Side chain choices in a minibinder against SdhE

A glutamate set among leucines is the most distinctive residue of this site on SdhE, an FAD assembly factor from Gammaproteobacteria. It places a negative charge on an otherwise oily stretch of helix, and the site also includes a methionine, a loop glutamine and a pair of arginines.

Target sequence: MTTDEQLASTDVEALRRLRWSCRRGMLELDLLLDAFLKHGFVKLDARGRETFERLLDYPDTTLLQLLMGQMQSSDRDVAHVVEFIRQTARHPS

Starting minibinder, 65 residues: SEEERELLGRIREYRERFARQRRVVLDARRRGADPATLKRAELLLNEPDFMIEVYKNRLAEVRAQ

The predicted pose of the binder on its target:
């Protein structure tokens, strides 16, 4: 809530929408995406952030398969962000 | 707490998945399976191993609250 409490701004609203999109209702996805929002998203460049937003439009089952390592994407940008999400979940700080 | 109990249950579930996949790997080695088959079986250990680590990180966070 801290970031949402600062000021009503475009950045605050964008972060609020991003957090909403990360709430998938599956424990595995929610834990992985929450850890990434806390510790990894800030480290992404603009291309990485655009890729992450695209990932959030994937169906829940596809996103879970990618993040669990059951599926690999042929898109190198997606594969890179998926791996960064996974490493962030293993090493949150 | 309820969350702590749920996380412990999930960790146990994934440990059981890991144990089952470990037996698959050991059986393939005993049979003399080809290297590609062994590599695929060993890679399947990564999913339960990964989720155990993720749940343990969350459990530690919950316990620290």
């Amino acid at each position: 809530m801290t970031t949402d409490e600062q000021l009503a701004s475009t950045d605050v609203e964008a972060l609020r929408r991003l957090r909403w999109s990360c709430r998938r209702g599956m424990l595995e996805l929610d834990l992985l995406l929450d850890a990434f929002l806390k510790h990894g998203f800030v480290k992404l460049d603009a291309r990485g952030r655009e890729t992450f937003e695209r990932l959030l439009d994937y169906p829940d089952t596809t996103l879970l398969q990618l993040l669990m390592g059951q599926m690999q994407s042929s898109d190198r940008d997606v594969a890179h962000v998926v791996e960064f999400i996974r490493q962030t979940a293993r090493h949150p700080s | 707490s309820e969350e702590e109990r749920e996380l412990l249950g999930r960790i146990r579930e994934y440990r059981e998945r890991f144990a089952r996949q470990r037996r698959v790997v050991l059986d393939a080695r005993r049979r003399g399976a080809d290297p590609a088959t062994l590599k695929r079986a060993e890679l399947l250990l990564n999913e339960p191993d990964f989720m155990i680590e993720v749940y343990k990180n969350r459990l530690a966070e919950v316990r620290a609250q």

Every verdict on binding here comes from evaluating the interface of a predicted structure, so structures and outcomes alike are computed, not measured.

The glutamate is target Glu28. In the starting model it meets Arg10 and Tyr14 from binder helix 1, and Met51 and Tyr55 from helix 2. Helix 2 also lies against target Leu27, Leu31 and Leu32, and reaches Met68, Gln70, Arg86, Ala89 and Arg90. Each candidate makes one mutation in the best design so far and is compared with that design.

1. Pro48Tyr, in binder helix 2, gives higher predicted affinity and is carried forward. Neither residue makes steady contact with the target in these models, although binder Val54 gains a contact with target Leu31. Proline lacks the backbone NH used in helical hydrogen bonding and restricts the chain's geometry, so removing it probably helps the helix take a more suitable shape.

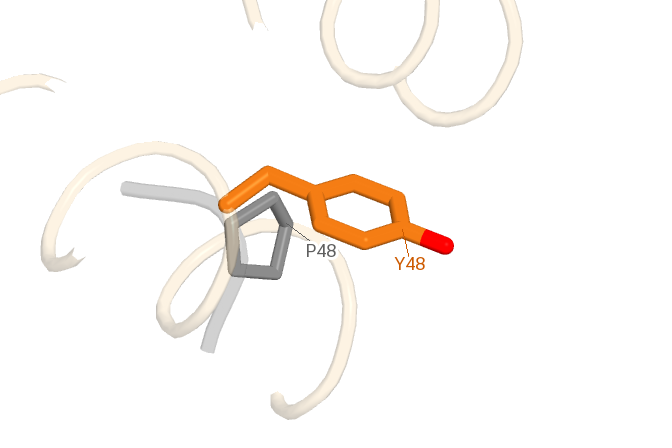
Pro48Tyr is shown with the old side chain gray and the new one orange; target residues, blue in close-ups, are too distant to be drawn here. In every panel, a dashed line is a polar contact in that particular model; only those that persist from model to model count as bonds in the text.

2. With Phe50Asp, also in helix 2, predicted binding is greatly reduced, and Phe50 stays. The phenyl ring rests against target Leu32, Arg86, Ala89 and Arg90, whereas the aspartate variant cannot be placed reliably on the target. An acid might seem a natural partner for the arginines, but their side chains also offer nonpolar surface, which a short carboxylate is presumably unable to cover.

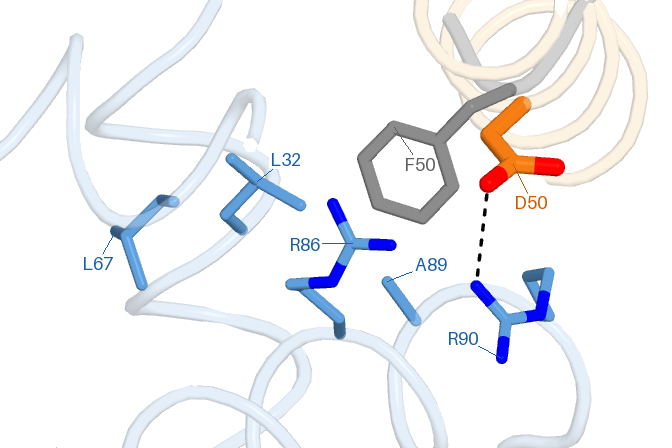
Phe50Asp is shown with target Leu32, Leu67, Arg86, Ala89 and Arg90.

3. Glu6Ile, in helix 1, improves predicted binding and is kept. The glutamate lies against target Leu27, while the isoleucine only grazes it, and binder Phe50 loses its contact with target Ala89. These contacts do not explain the gain. One possibility is that removing a charge beside a leucine makes that surface easier to shield from water.

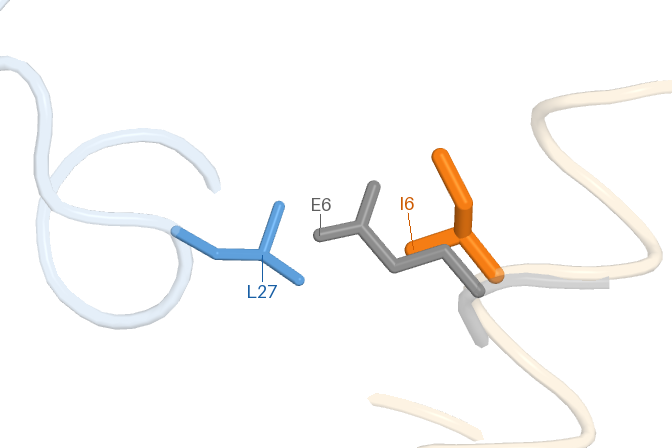
Glu6Ile is shown beside target Leu27.

4. Phe50Glu, in helix 2, leaves predicted affinity far lower, so the phenylalanine is retained. Glutamate forms salt bridges with target Arg86 and Arg90, but gives up the ring's contacts with Leu32 and Met68. Binder Glu53 also loses its packing and salt bridge with Arg90. Taken with the aspartate result, this suggests that charge pairing cannot replace a large nonpolar group here.

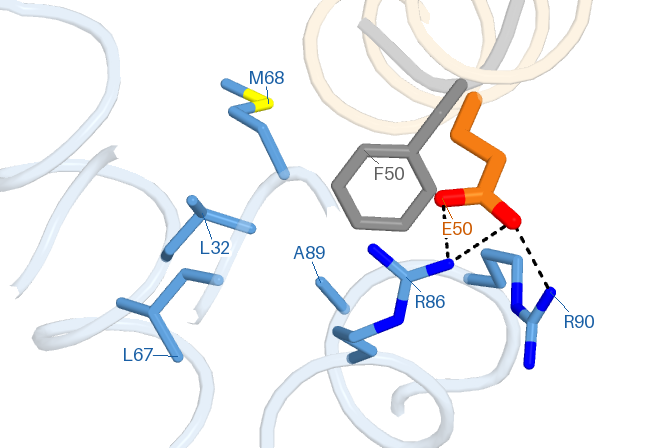
Phe50Glu is shown among target Leu32, Leu67, Met68, Arg86, Ala89 and Arg90.

5. After Arg10Asn in helix 1, predicted binding is essentially unchanged, and Arg10 remains. Arginine lies along target Leu27 and forms a salt bridge with Glu28; the shorter asparagine just brushes Leu27. The bridge appears to add little, perhaps because its attraction is offset by the cost of taking water away from both charges.

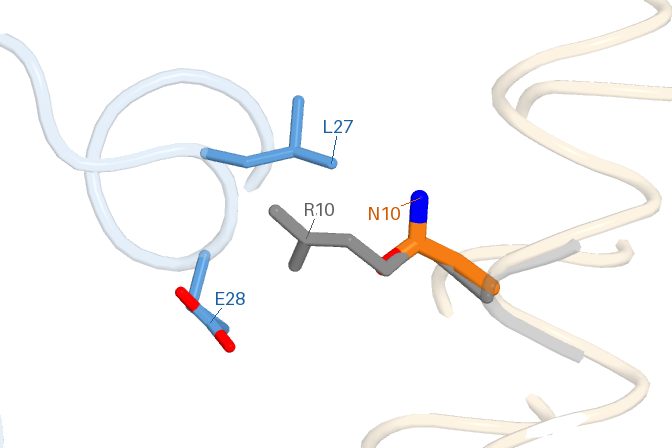
Arg10Asn is shown with target Leu27 and Glu28.

6. Met51Val, in helix 2, reduces predicted binding and is set aside. Methionine spans target Glu28 and Met68, but valine reaches only Met68. Binder Val54 also loses target Leu32, although Phe50 regains Ala89. A long, flexible side chain seems to fill this space better than a short, branched one, which is also less at home in a helix.

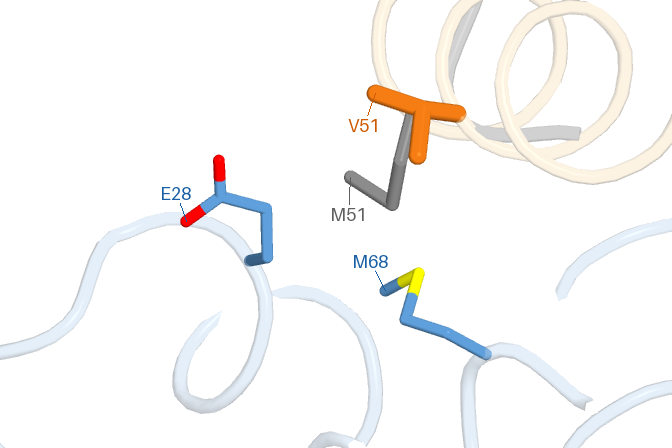
Met51Val is shown with target Glu28 and Met68.

7. For Glu47Ala, in helix 2, predicted affinity is higher, and the mutation joins Pro48Tyr and Glu6Ile in the best design so far. Alanine keeps the contact with target Met68 and drops a hydrogen bond to Gln70. Elsewhere, binder Tyr14 settles against target Glu28 and binder Leu44 against Gln70, while binder Arg58 is no longer near the like charge of target Lys38. Binder Val54 and Asn57 lose contact with target Leu31 and Pro92, respectively. The smaller residue may let the whole binder seat more comfortably.

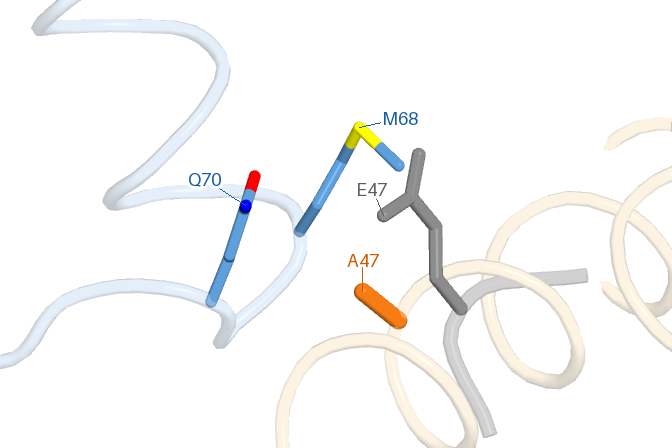
Glu47Ala is shown with target Met68 and Gln70.

8. Tyr48Val, in helix 2, leaves predicted affinity about the same, so Tyr48 stays. In the best design so far the tyrosine now rests on target Met68, which valine scarcely reaches. That contact seems dispensable, supporting the idea that the earlier gain at this position comes from removing proline.

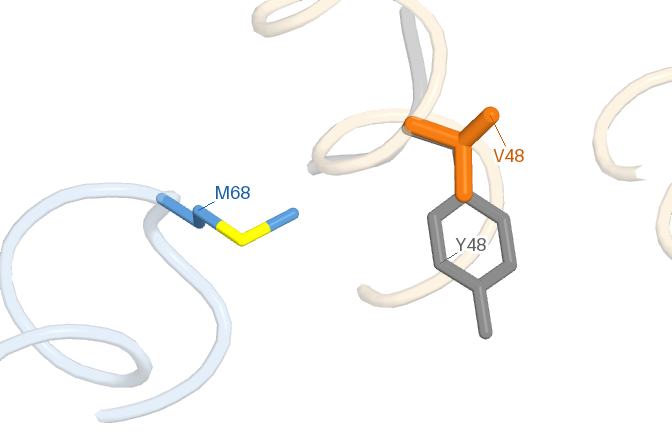
Tyr48Val is shown next to target Met68.

9. Glu2Pro, at the start of helix 1, has no appreciable effect on predicted binding and is not kept. Neither residue holds a contact with the target. Proline is generally tolerated in the first turn of a helix, where the backbone NH has no helical partner anyway.

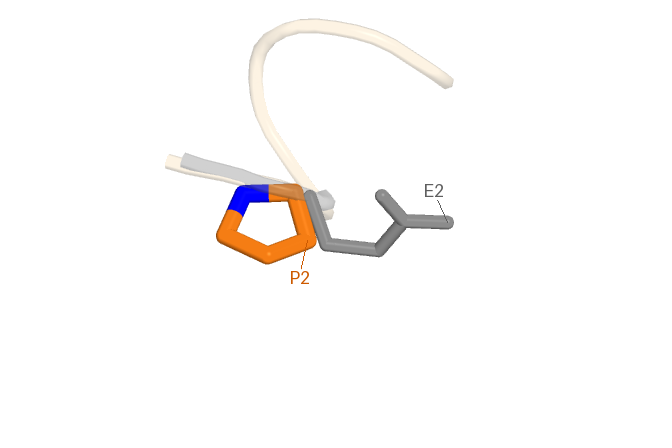
Glu2Pro is shown with no target residue near enough to draw.

10. With Leu44Lys in helix 2, predicted binding is much as before, and the leucine stays. Leucine sits against the target's loop residue Gln70, whereas lysine makes only glancing contact. This packing against a polar side chain probably contributes little.

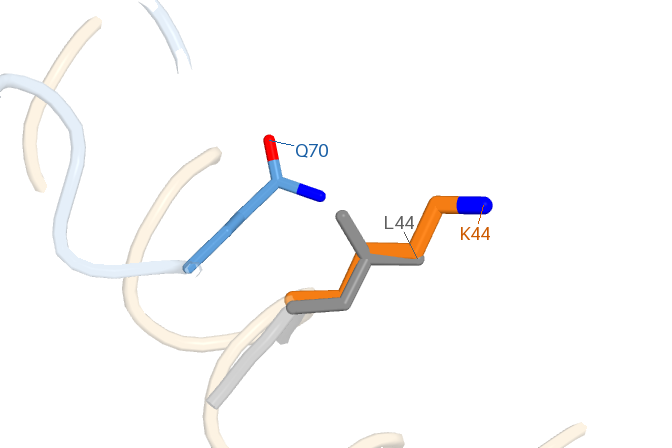
Leu44Lys is shown beside target Gln70.

11. Leu44Arg, at the same position, leaves predicted affinity roughly level and is not adopted. Like lysine, arginine only skims target Gln70. Both long cationic side chains can presumably keep their charges in water, so the position accepts them without an evident benefit.

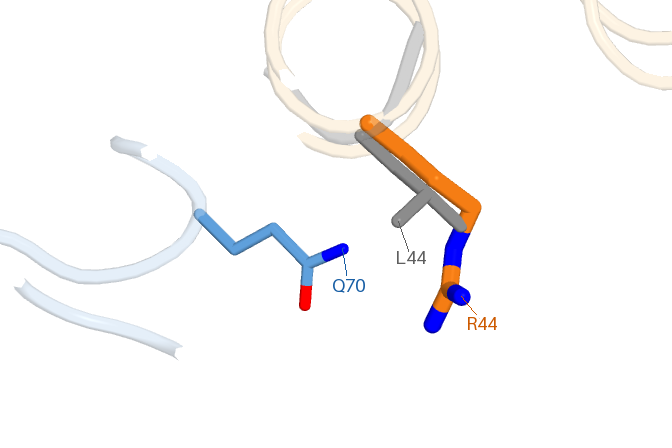
Leu44Arg is shown beside target Gln70.

12. For Tyr48Phe in helix 2, predicted binding is effectively unchanged, and tyrosine is retained. Both rings lie against target Met68, so the hydroxyl appears unnecessary. Tyrosine, phenylalanine and valine all serve about equally, as expected if the backbone matters more here than the side chain.

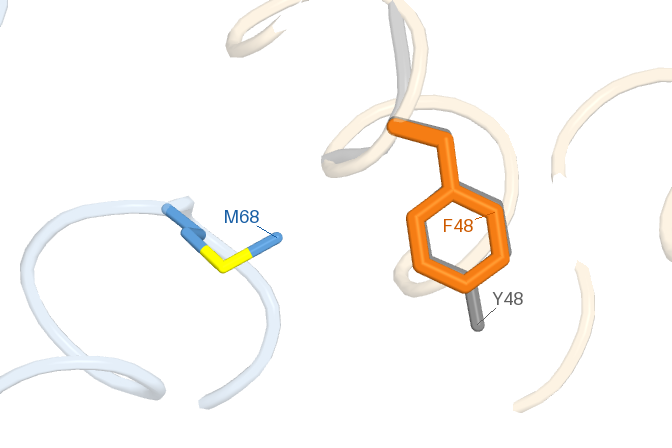
Tyr48Phe is shown with target Met68.

13. Tyr55His, in helix 2, yields similar predicted affinity, and Tyr55 stays. Tyrosine covers target Leu27 and Leu31 and hydrogen bonds to Glu28; histidine keeps only the Leu31 contact. Binder Val54 gains Leu31 and binder Glu61 pairs with target Lys38, but binder Arg58 approaches that same positive charge and Phe50 loses target Met68. These shifts may balance out, or the smaller ring may simply be enough.

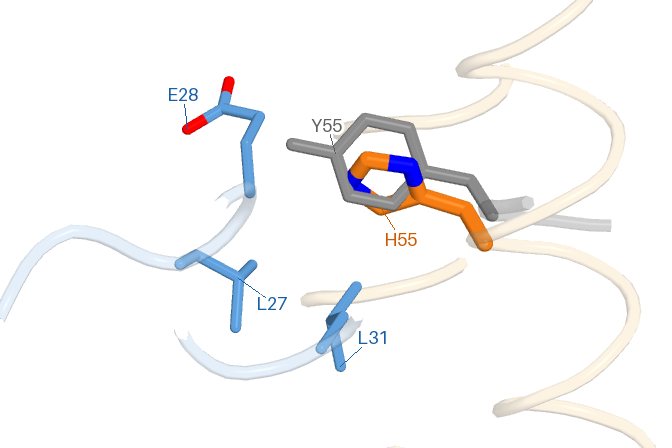
Tyr55His is shown with target Leu27, Glu28 and Leu31.

14. Ala47Gln, in helix 2, lowers predicted affinity, so alanine is kept. Glutamine still touches target Met68 and adds packing and a hydrogen bond with Gln70. However, binder Tyr14 and Leu44 lose their packing on target Glu28 and Gln70, and binder Arg58 moves near target Lys38. New contacts from binder Asn57 to target Pro92 and from binder Glu61 to Lys38 evidently do not compensate. Since neutral glutamine and charged glutamate both trail alanine, size or polarity is a likelier cause than charge alone.

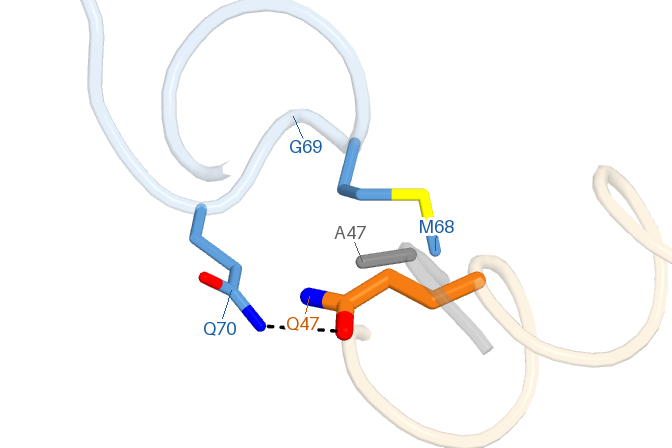
Ala47Gln is shown with target Met68, Gly69 and Gln70.

15. Leu26Glu, in binder helix 1, leaves predicted binding practically unchanged and is not carried forward. Neither side chain engages the target consistently, which is probably why so large a change in chemistry makes so little difference.

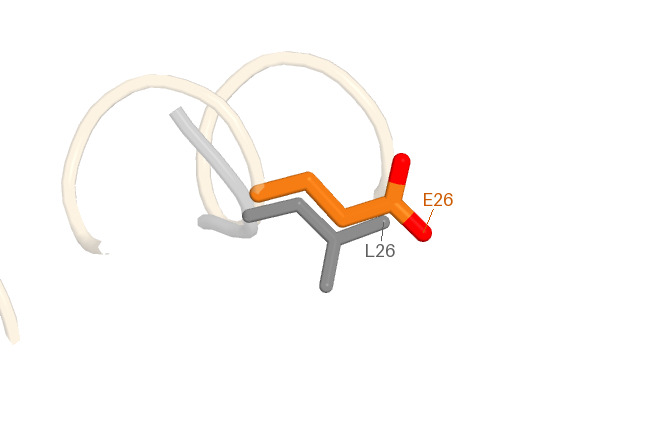
Leu26Glu is shown with no target residue within drawing range.

16. With Tyr55Lys in helix 2, predicted binding is sharply reduced, and the tyrosine remains. Its contacts with target Leu27, Leu31 and Glu28 cannot be compared with those of lysine, because the variant has no trustworthy modelled position on the target. Since histidine is tolerated without the Glu28 hydrogen bond, the likelier problem is the loss of a ring or the arrival of a positive charge beside the leucines.

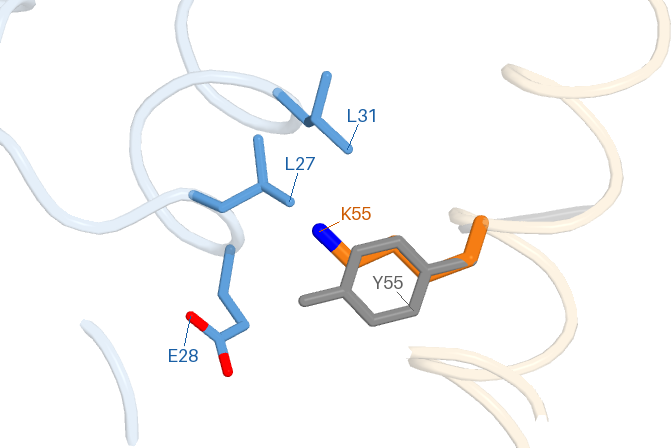
Tyr55Lys is laid onto the earlier design's pose, with target Leu27, Glu28 and Leu31.

17. Asn57Phe, in helix 2, makes little difference to predicted affinity, so Asn57 stays. Asparagine hydrogen bonds to the backbone of target Ala89 and Arg90, while phenylalanine leans on Pro92 instead. Binder Glu53 also loses its salt bridge to Arg90. The new nonpolar contact may roughly repay the lost polar ones.

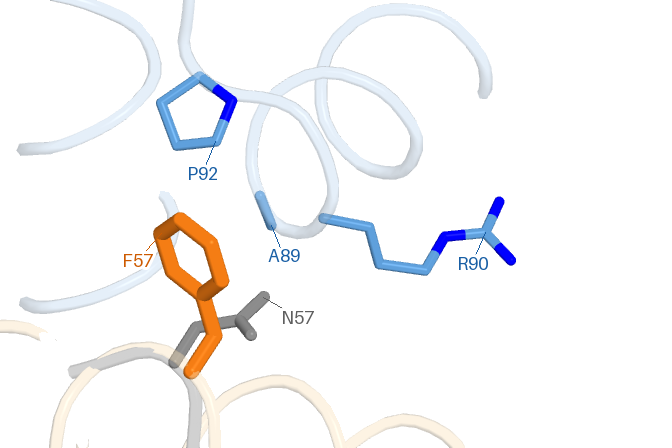
Asn57Phe is shown with target Ala89, Arg90 and Pro92.

The best design overall is candidate 7, which carries Glu6Ile, Glu47Ala and Pro48Tyr. Its predicted affinity is far higher than that of the starting design, and its interface is modelled with confidence.

Final sequence: SEEERILLGRIREYRERFARQRRVVLDARRRGADPATLKRAELLLNAYDFMIEVYKNRLAEVRAQ

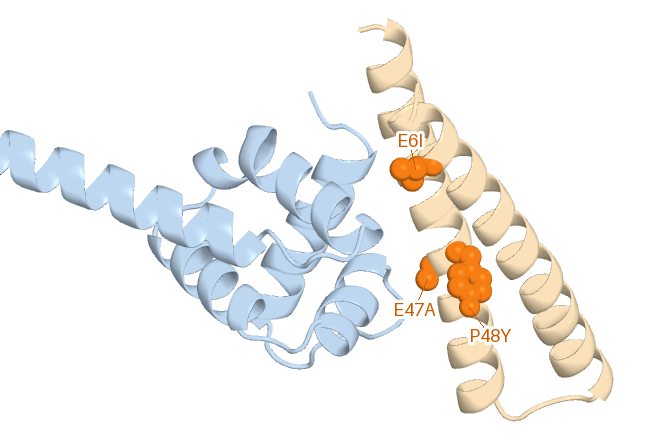
The whole final complex is shown with the target pale blue, the binder pale orange and the side chains that differ from the start as orange spheres.

The predictions favor a binder whose interface is carried mainly by helix 2, especially positions 50, 51 and 55. Position 50 does best with a large nonpolar ring against target Leu32, Met68, Arg86 and Arg90. Position 51 prefers the reach of methionine across target Glu28 and Met68. Position 55 appears to need a ring against target Leu31, and either tyrosine or histidine serves.

Around this core, the predictions favor a small residue at binder position 47, a residue other than proline at 48, and isoleucine over glutamate at 6. Binder positions 2, 10, 26, 44 and 57 tolerate the substitutions tried. Binder Tyr14, Glu53, Val54 and Arg58 also touch the target, but they are never varied, so their importance is untested.

The choices to avoid, on these predictions, are an acid at position 50, lysine at 55, a short branched residue at 51 and a long polar one at 47. On this surface, a new salt bridge or hydrogen bond is not expected to improve binding when it comes at the expense of well-fitted packing.